Designing a minibinder for a Roadblock/LAMTOR2 domain protein

A phenylalanine in a loop marks the binding site on our target, a Roadblock/LAMTOR2 domain-containing protein from a Chloroflexota bacterium. Beside it runs an alanine-rich helical surface bordered by charged residues. All structures and outcomes here are model predictions, untested by experiment.

Target sequence: MTTKLTELLRTFQASTPGVLGAGVISADGFAIASELPQSVEERRVAAMAAAMLALGEQTTTEFEHGRLKRVFIEGTDGYTIIMSVGTEAVLSVVARKDAKLGLVFLQMERTAQALREAMA

Starting binder, 65 residues: DERERYGEAIIRVLAERGDPDIAFAVAIVFRRARRRMSDDELRELAERWLSKLGVSLEEALELLR

The binder's second helix lies across target A47, A50, A51 and A54, with the target's R43 and R44 at one end and its E57 and E88 at the other. The third helix meets the target loop carrying D28 and F30. Each mutant is made from the current lead, the best design so far, and compared with it.

Should D21->E, I22->W and I28->Y go forward together? They are optional; predicted binding is about the same. In the second helix, binder E21 keeps the salt bridge to target R44, and Y28 covers target A51 and L55 as isoleucine does. Binder W22 still rests on target R44 but leaves A47. The added bulk brings no net gain, so the starting design stays.

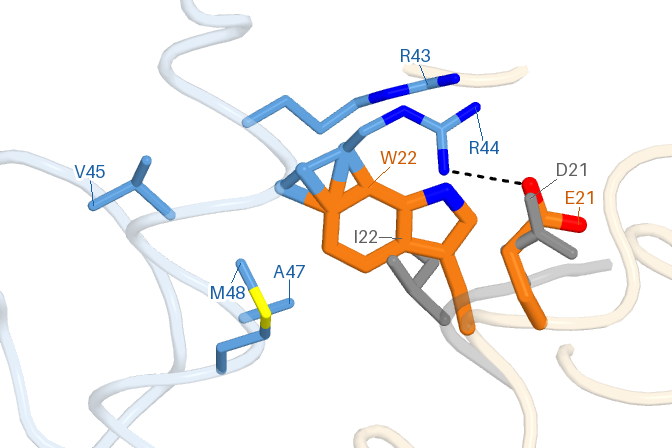
I22->W and D21->E near target R43, R44, A47 and M48, with old side chains in gray, new ones in orange and target residues in blue. Each close-up shows one of several predicted models, with close polar atoms joined by dashes; the text follows the consensus of the predictions, so the two can differ.

How does the R32->Y mutant stack up against the current lead? It is predicted to fall behind. From the second helix, binder R32 lies against target A54, forms salt bridges with E57 and E88, and hydrogen-bonds to the T87 backbone. The tyrosine cannot be placed reliably, but losing a positive charge in this acidic corner is a likely cost.

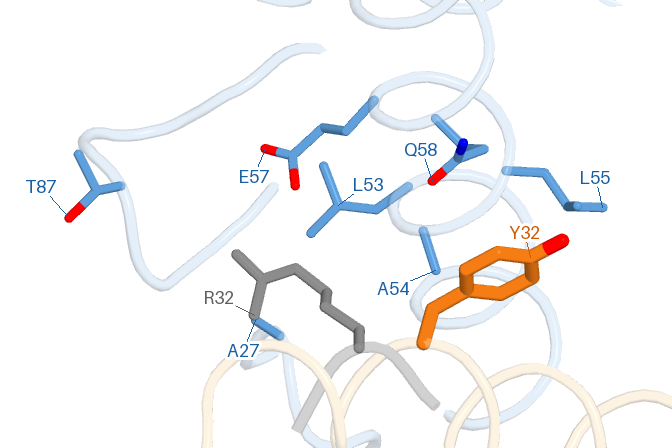
R32->Y beside target A54, E57 and T87.

Does R31->D loosen the binder's hold? No, the modelled hold is essentially unaffected. Binder R31, in the second helix, hydrogen-bonds to target Q58, whereas aspartate only grazes it. That bond appears dispensable, and the current lead is unchanged.

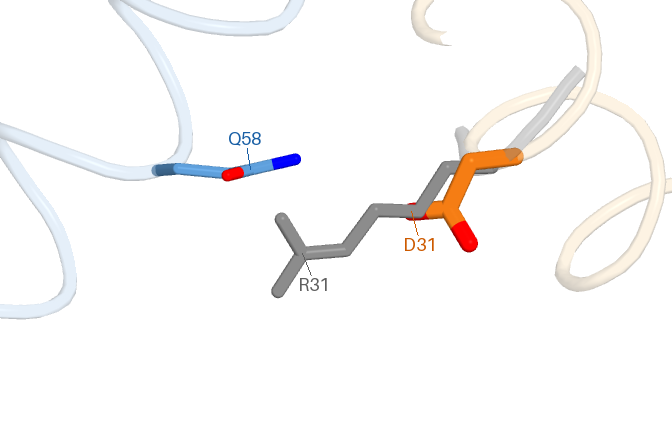
R31->D beside target Q58.

Does the I28->T mutant retain, exceed or fall short of the current lead's binding? It is predicted to retain it. Threonine sits on target A51 and L55 just as isoleucine does, and binder F24, a helical turn away, now also meets L55. A smaller, more polar residue seems tolerated here, but it is not adopted.

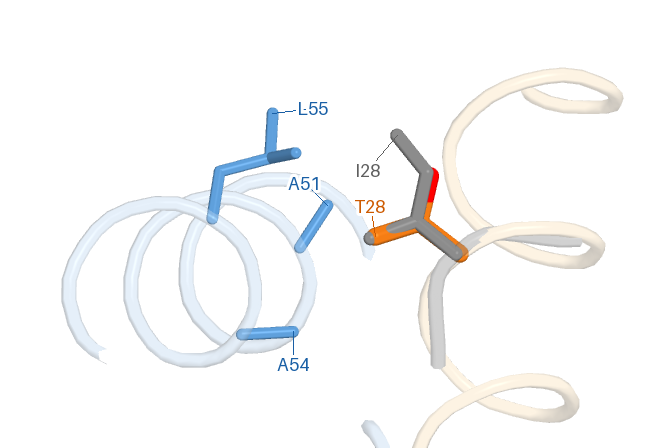
I28->T with target A51, A54 and L55.

Can you tell whether V29->M improves affinity? It does not; computed affinity is steady. Both side chains reach from the second helix to target D28 and A50. Methionine's extra length finds no new partner, and valine stays.

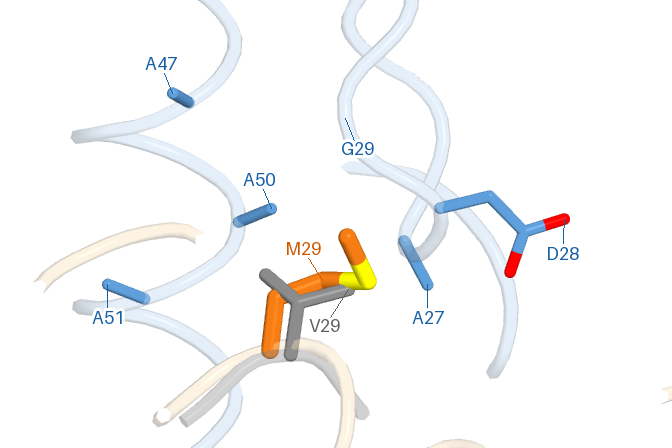
V29->M with target D28, A47, A50 and A51.

Is R48->Y a neutral change for binding? No, it is predicted to be detrimental. Binder R48, in the third helix, lies against target F30, and arginine's flat, charged end generally suits an aromatic ring. The tyrosine's placement is uncertain, so the contacts cannot show what replaces that pairing.

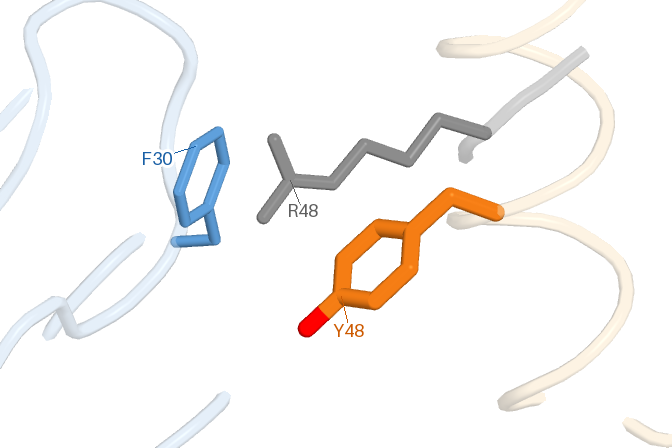
R48->Y beside target F30.

Should V29->I go into the next round? Yes; it seems to boost modelled binding. Isoleucine keeps valine's contacts with target D28 and A50 and adds A47. Since methionine brings no gain here, shape probably matters more than size, with a branched side chain fitting better among the small alanines. This mutant becomes the current lead.

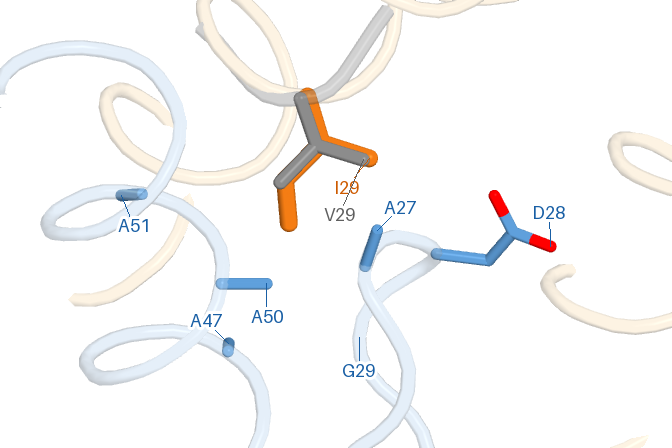
V29->I with target D28, A47, A50 and A51.

Where does the M37->K mutant stand against the current lead? It comes out ahead in predicted binding. In the loop after the binder's second helix, methionine hardly reaches target D28, while lysine forms a salt bridge with it. That charge pair seems to outweigh the packing lost between binder D21 and target R44 and between binder I22 and target A47. The lysine is carried forward.

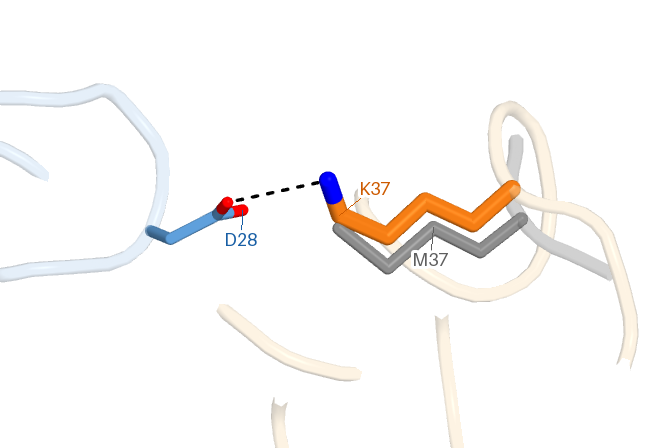
M37->K beside target D28.

Does I22->T reduce the binder's grip? No, the grip is expected to become firmer. Binder I22 leans on target R43 and R44, whereas threonine only brushes them and A47. Binder D19 is no longer close to the like-charged target E41, which may ease repulsion, but binder D21 loses its salt bridge to target R44. The contacts do not clearly explain the gain. T22 joins the current lead.

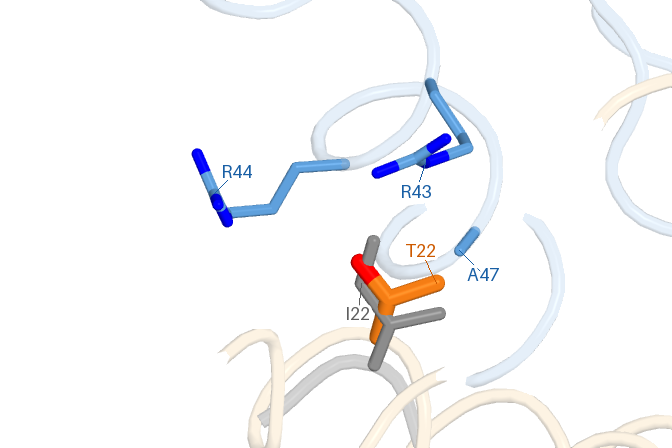
I22->T with target R43, R44 and A47.

Will the D21->A mutant match, exceed or fall short of the current lead? It falls short in computed binding. Near the start of the binder's second helix, both aspartate and alanine make only glancing contact with target R44, so direct contacts offer no explanation. A negative charge may help at longer range near the target's arginines, which would fit the earlier tolerance of glutamate.

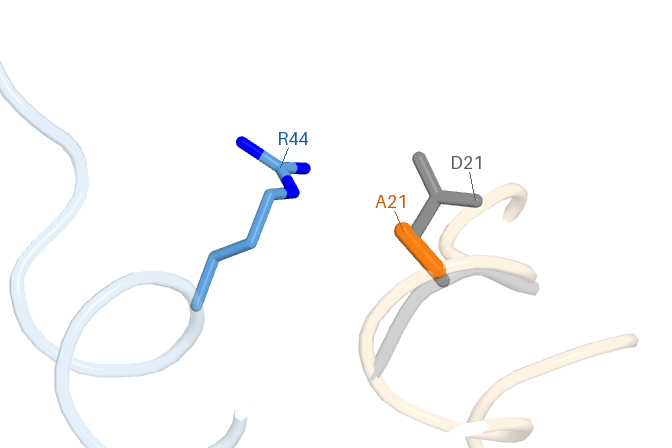
D21->A beside target R44.

Do I10->V, A25->D and L45->M together improve affinity? Yes, predicted affinity rises. In the second helix, binder A25 touches only target A47, while D25 also meets M48 and A51 and forms a salt bridge with R44. In the third, binder M45 keeps leucine's contact with target D28 but gives up F30. Position 10, in the first helix, has no lasting target contact either way.

Nearby, binder T22 gains a hydrogen bond to target R44, binder D19 loses its bridge to that arginine, and binder I29 reaches target A51. The new aspartate is a tempting explanation, but no mutant isolates it. All three mutations are kept.

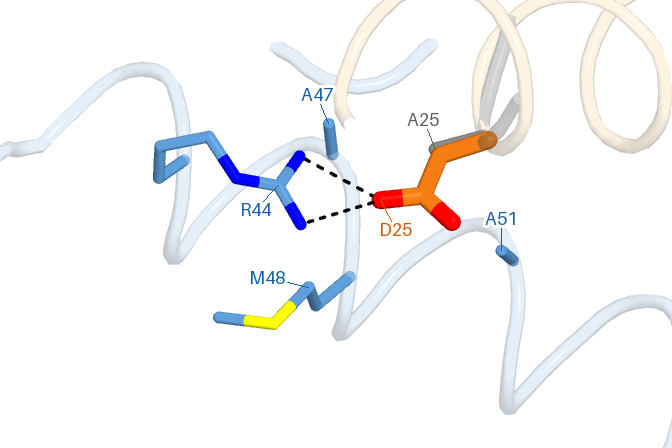
A25->D with target R44, A47, M48 and A51.

Is M45->K neutral as far as binding goes? No, it is strongly detrimental in the model. Lysine keeps methionine's contact with target D28 and adds a salt bridge to it. Binder D19 and K37 also gain bridges, to target R44 and E88 respectively. However, binder T22 and D25 lose their polar bonds to target R44, and binder I29 leaves target A51. One possibility is that a charge here must shed water at a cost the new bridges cannot repay.

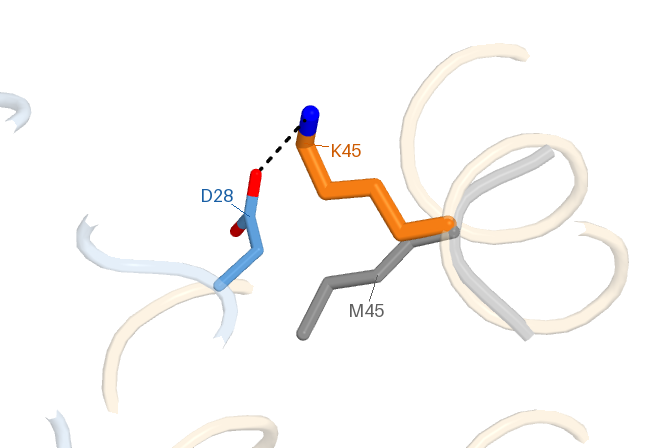
M45->K beside target D28.

Should M45->R be taken forward? No; it seems to undermine predicted binding severely. Arginine also rests on target D28 and adds a salt bridge, while binder K37 again pairs with target E88 and binder I29 again loses target A51. This time the bonds to target R44 survive, so their loss cannot explain both results. A charged group may simply fit poorly where leucine or methionine sits comfortably.

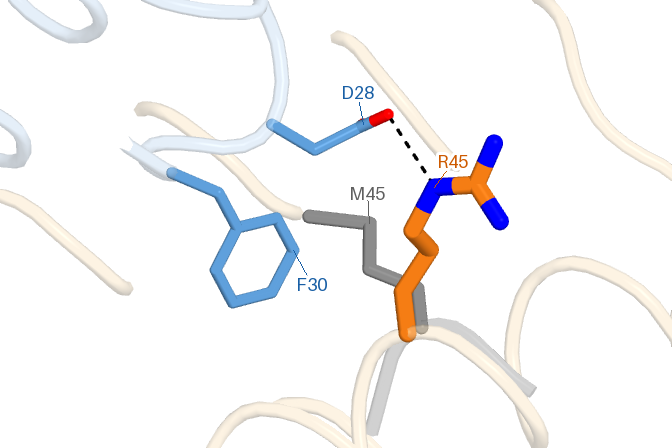
M45->R with target D28 and F30.

How does a mutant with D19->E, R32->K and L53->Y compare with the current lead? Its modelled binding is far behind. In a binder loop, E19 preserves the salt bridge to target R43. In the third helix, Y53 lies against that arginine and hydrogen-bonds to it, where leucine scarcely reaches. Binder K32 keeps target A54 and E57 but loses E88 and the T87 backbone. Lysine lacks arginine's broad, forked end, a plausible cause, though the other mutations may contribute.

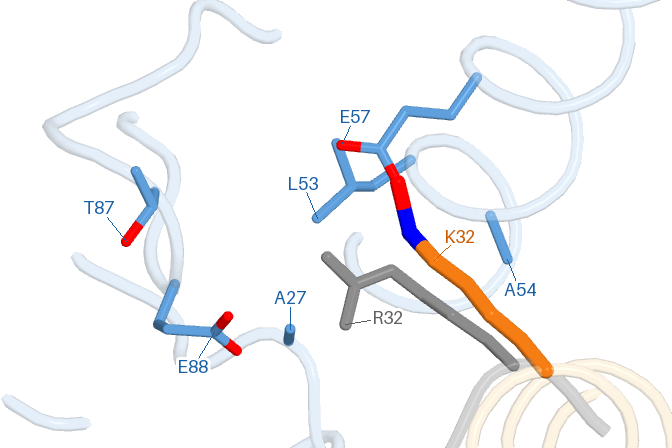
R32->K with target A54, E57, T87 and E88.

Do D25->L, R31->I and R32->Y reduce the hold on the target? Yes, the predicted hold is weaker. Binder L25 still covers target A47, M48 and A51 but cannot bridge to R44, and binder I31 gives up a faint contact with target Q58. Binder Y32 rests on target A54 and E57 without any of arginine's polar bonds. New bridges from binder D19 to target R44 and binder R36 to target D28 apparently fail to compensate. Tyrosine at 32 already hurts alone, but its share here is unknown.

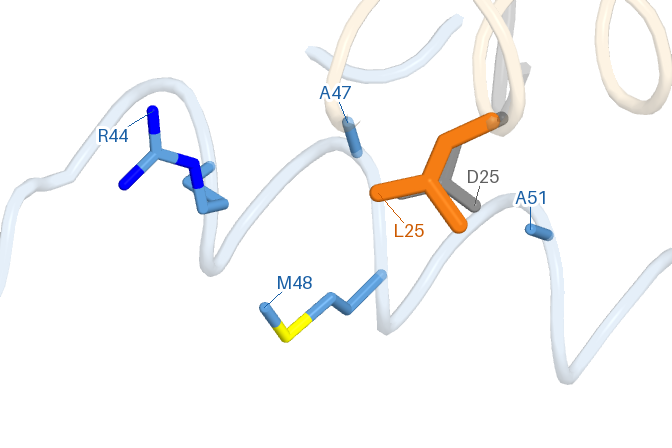
D25->L with target R44, A47, M48 and A51.

Does the M45->Y mutant keep, surpass or fall below the current lead's binding? It is computed to fall far below. Tyrosine keeps the contact with target D28, adds F30 and hydrogen-bonds to the D28 backbone, while binder W49 loses its own bond to that backbone. The ring may displace a useful neighbor. Like lysine and arginine, it brings a polar tip to a position that seems to prefer none.

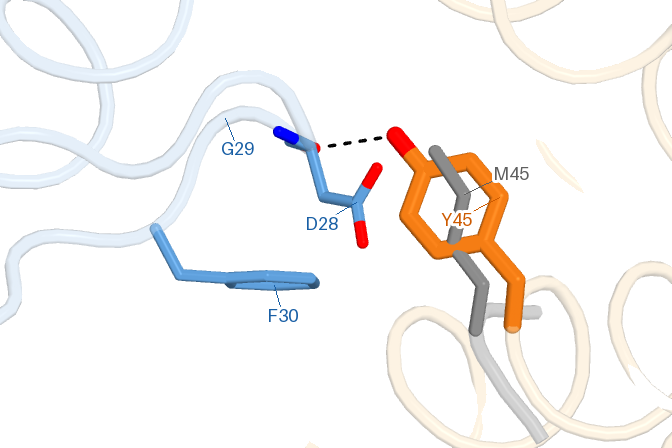
M45->Y with target D28, G29 and F30.

Would you expect R32->E to improve affinity? The prediction is that affinity drops. Glutamate still touches target A54, but the bonds to target E57, E88 and T87 disappear. It also places a negative charge near acidic residues, which probably repel it.

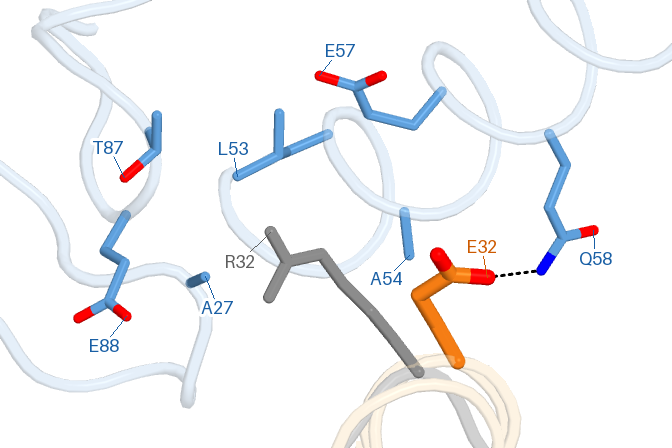
R32->E with target A54, E57, T87 and E88.

Is K52->A a neutral mutation? Yes, modelled binding is about the same. Binder K52 reaches from the third helix to target F30, while alanine has no consistent target contact. This contact appears to contribute little, and with no gain from removing it, the current lead stands.

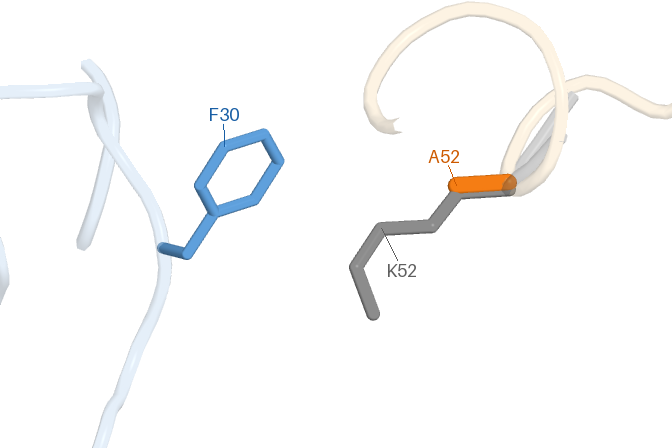
K52->A beside target F30.

The best design overall carries I10->V, I22->T, A25->D, V29->I, M37->K and L45->M, and it is predicted to bind far better than the start.

Final binder sequence: DERERYGEAVIRVLAERGDPDTAFDVAIIFRRARRRKSDDELREMAERWLSKLGVSLEEALELLR

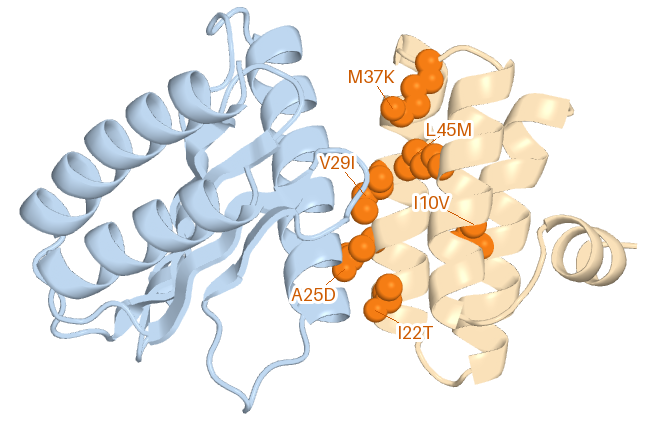
The final complex, with the target in pale blue, the binder in pale orange and side chains that differ from the start as orange spheres.

So what does this target want? The predictions favor a snug nonpolar center with complementary charges around it. Over the target's alanines, they prefer isoleucine at binder position 29. At the acidic end, they favor arginine at binder 32 to engage target E57, E88 and the T87 backbone, and lysine at binder 37 to pair with target D28. Near target R43 and R44, they favor threonine at binder 22 and an acidic residue at 21. Binder D19 and D25 supply salt bridges there, though neither is tested alone.

Against the target's D28 and F30 loop, the favored design keeps binder R48, the backbone hydrogen bond from binder W49, and a nonpolar, nonaromatic residue such as methionine at 45. Binder positions 28, 31 and 52 look more forgiving. The predictions argue against replacing binder R32, and against alanine at 21, tyrosine at 48, and lysine, arginine or tyrosine at 45, even when the mutation offers a new salt bridge or hydrogen bond.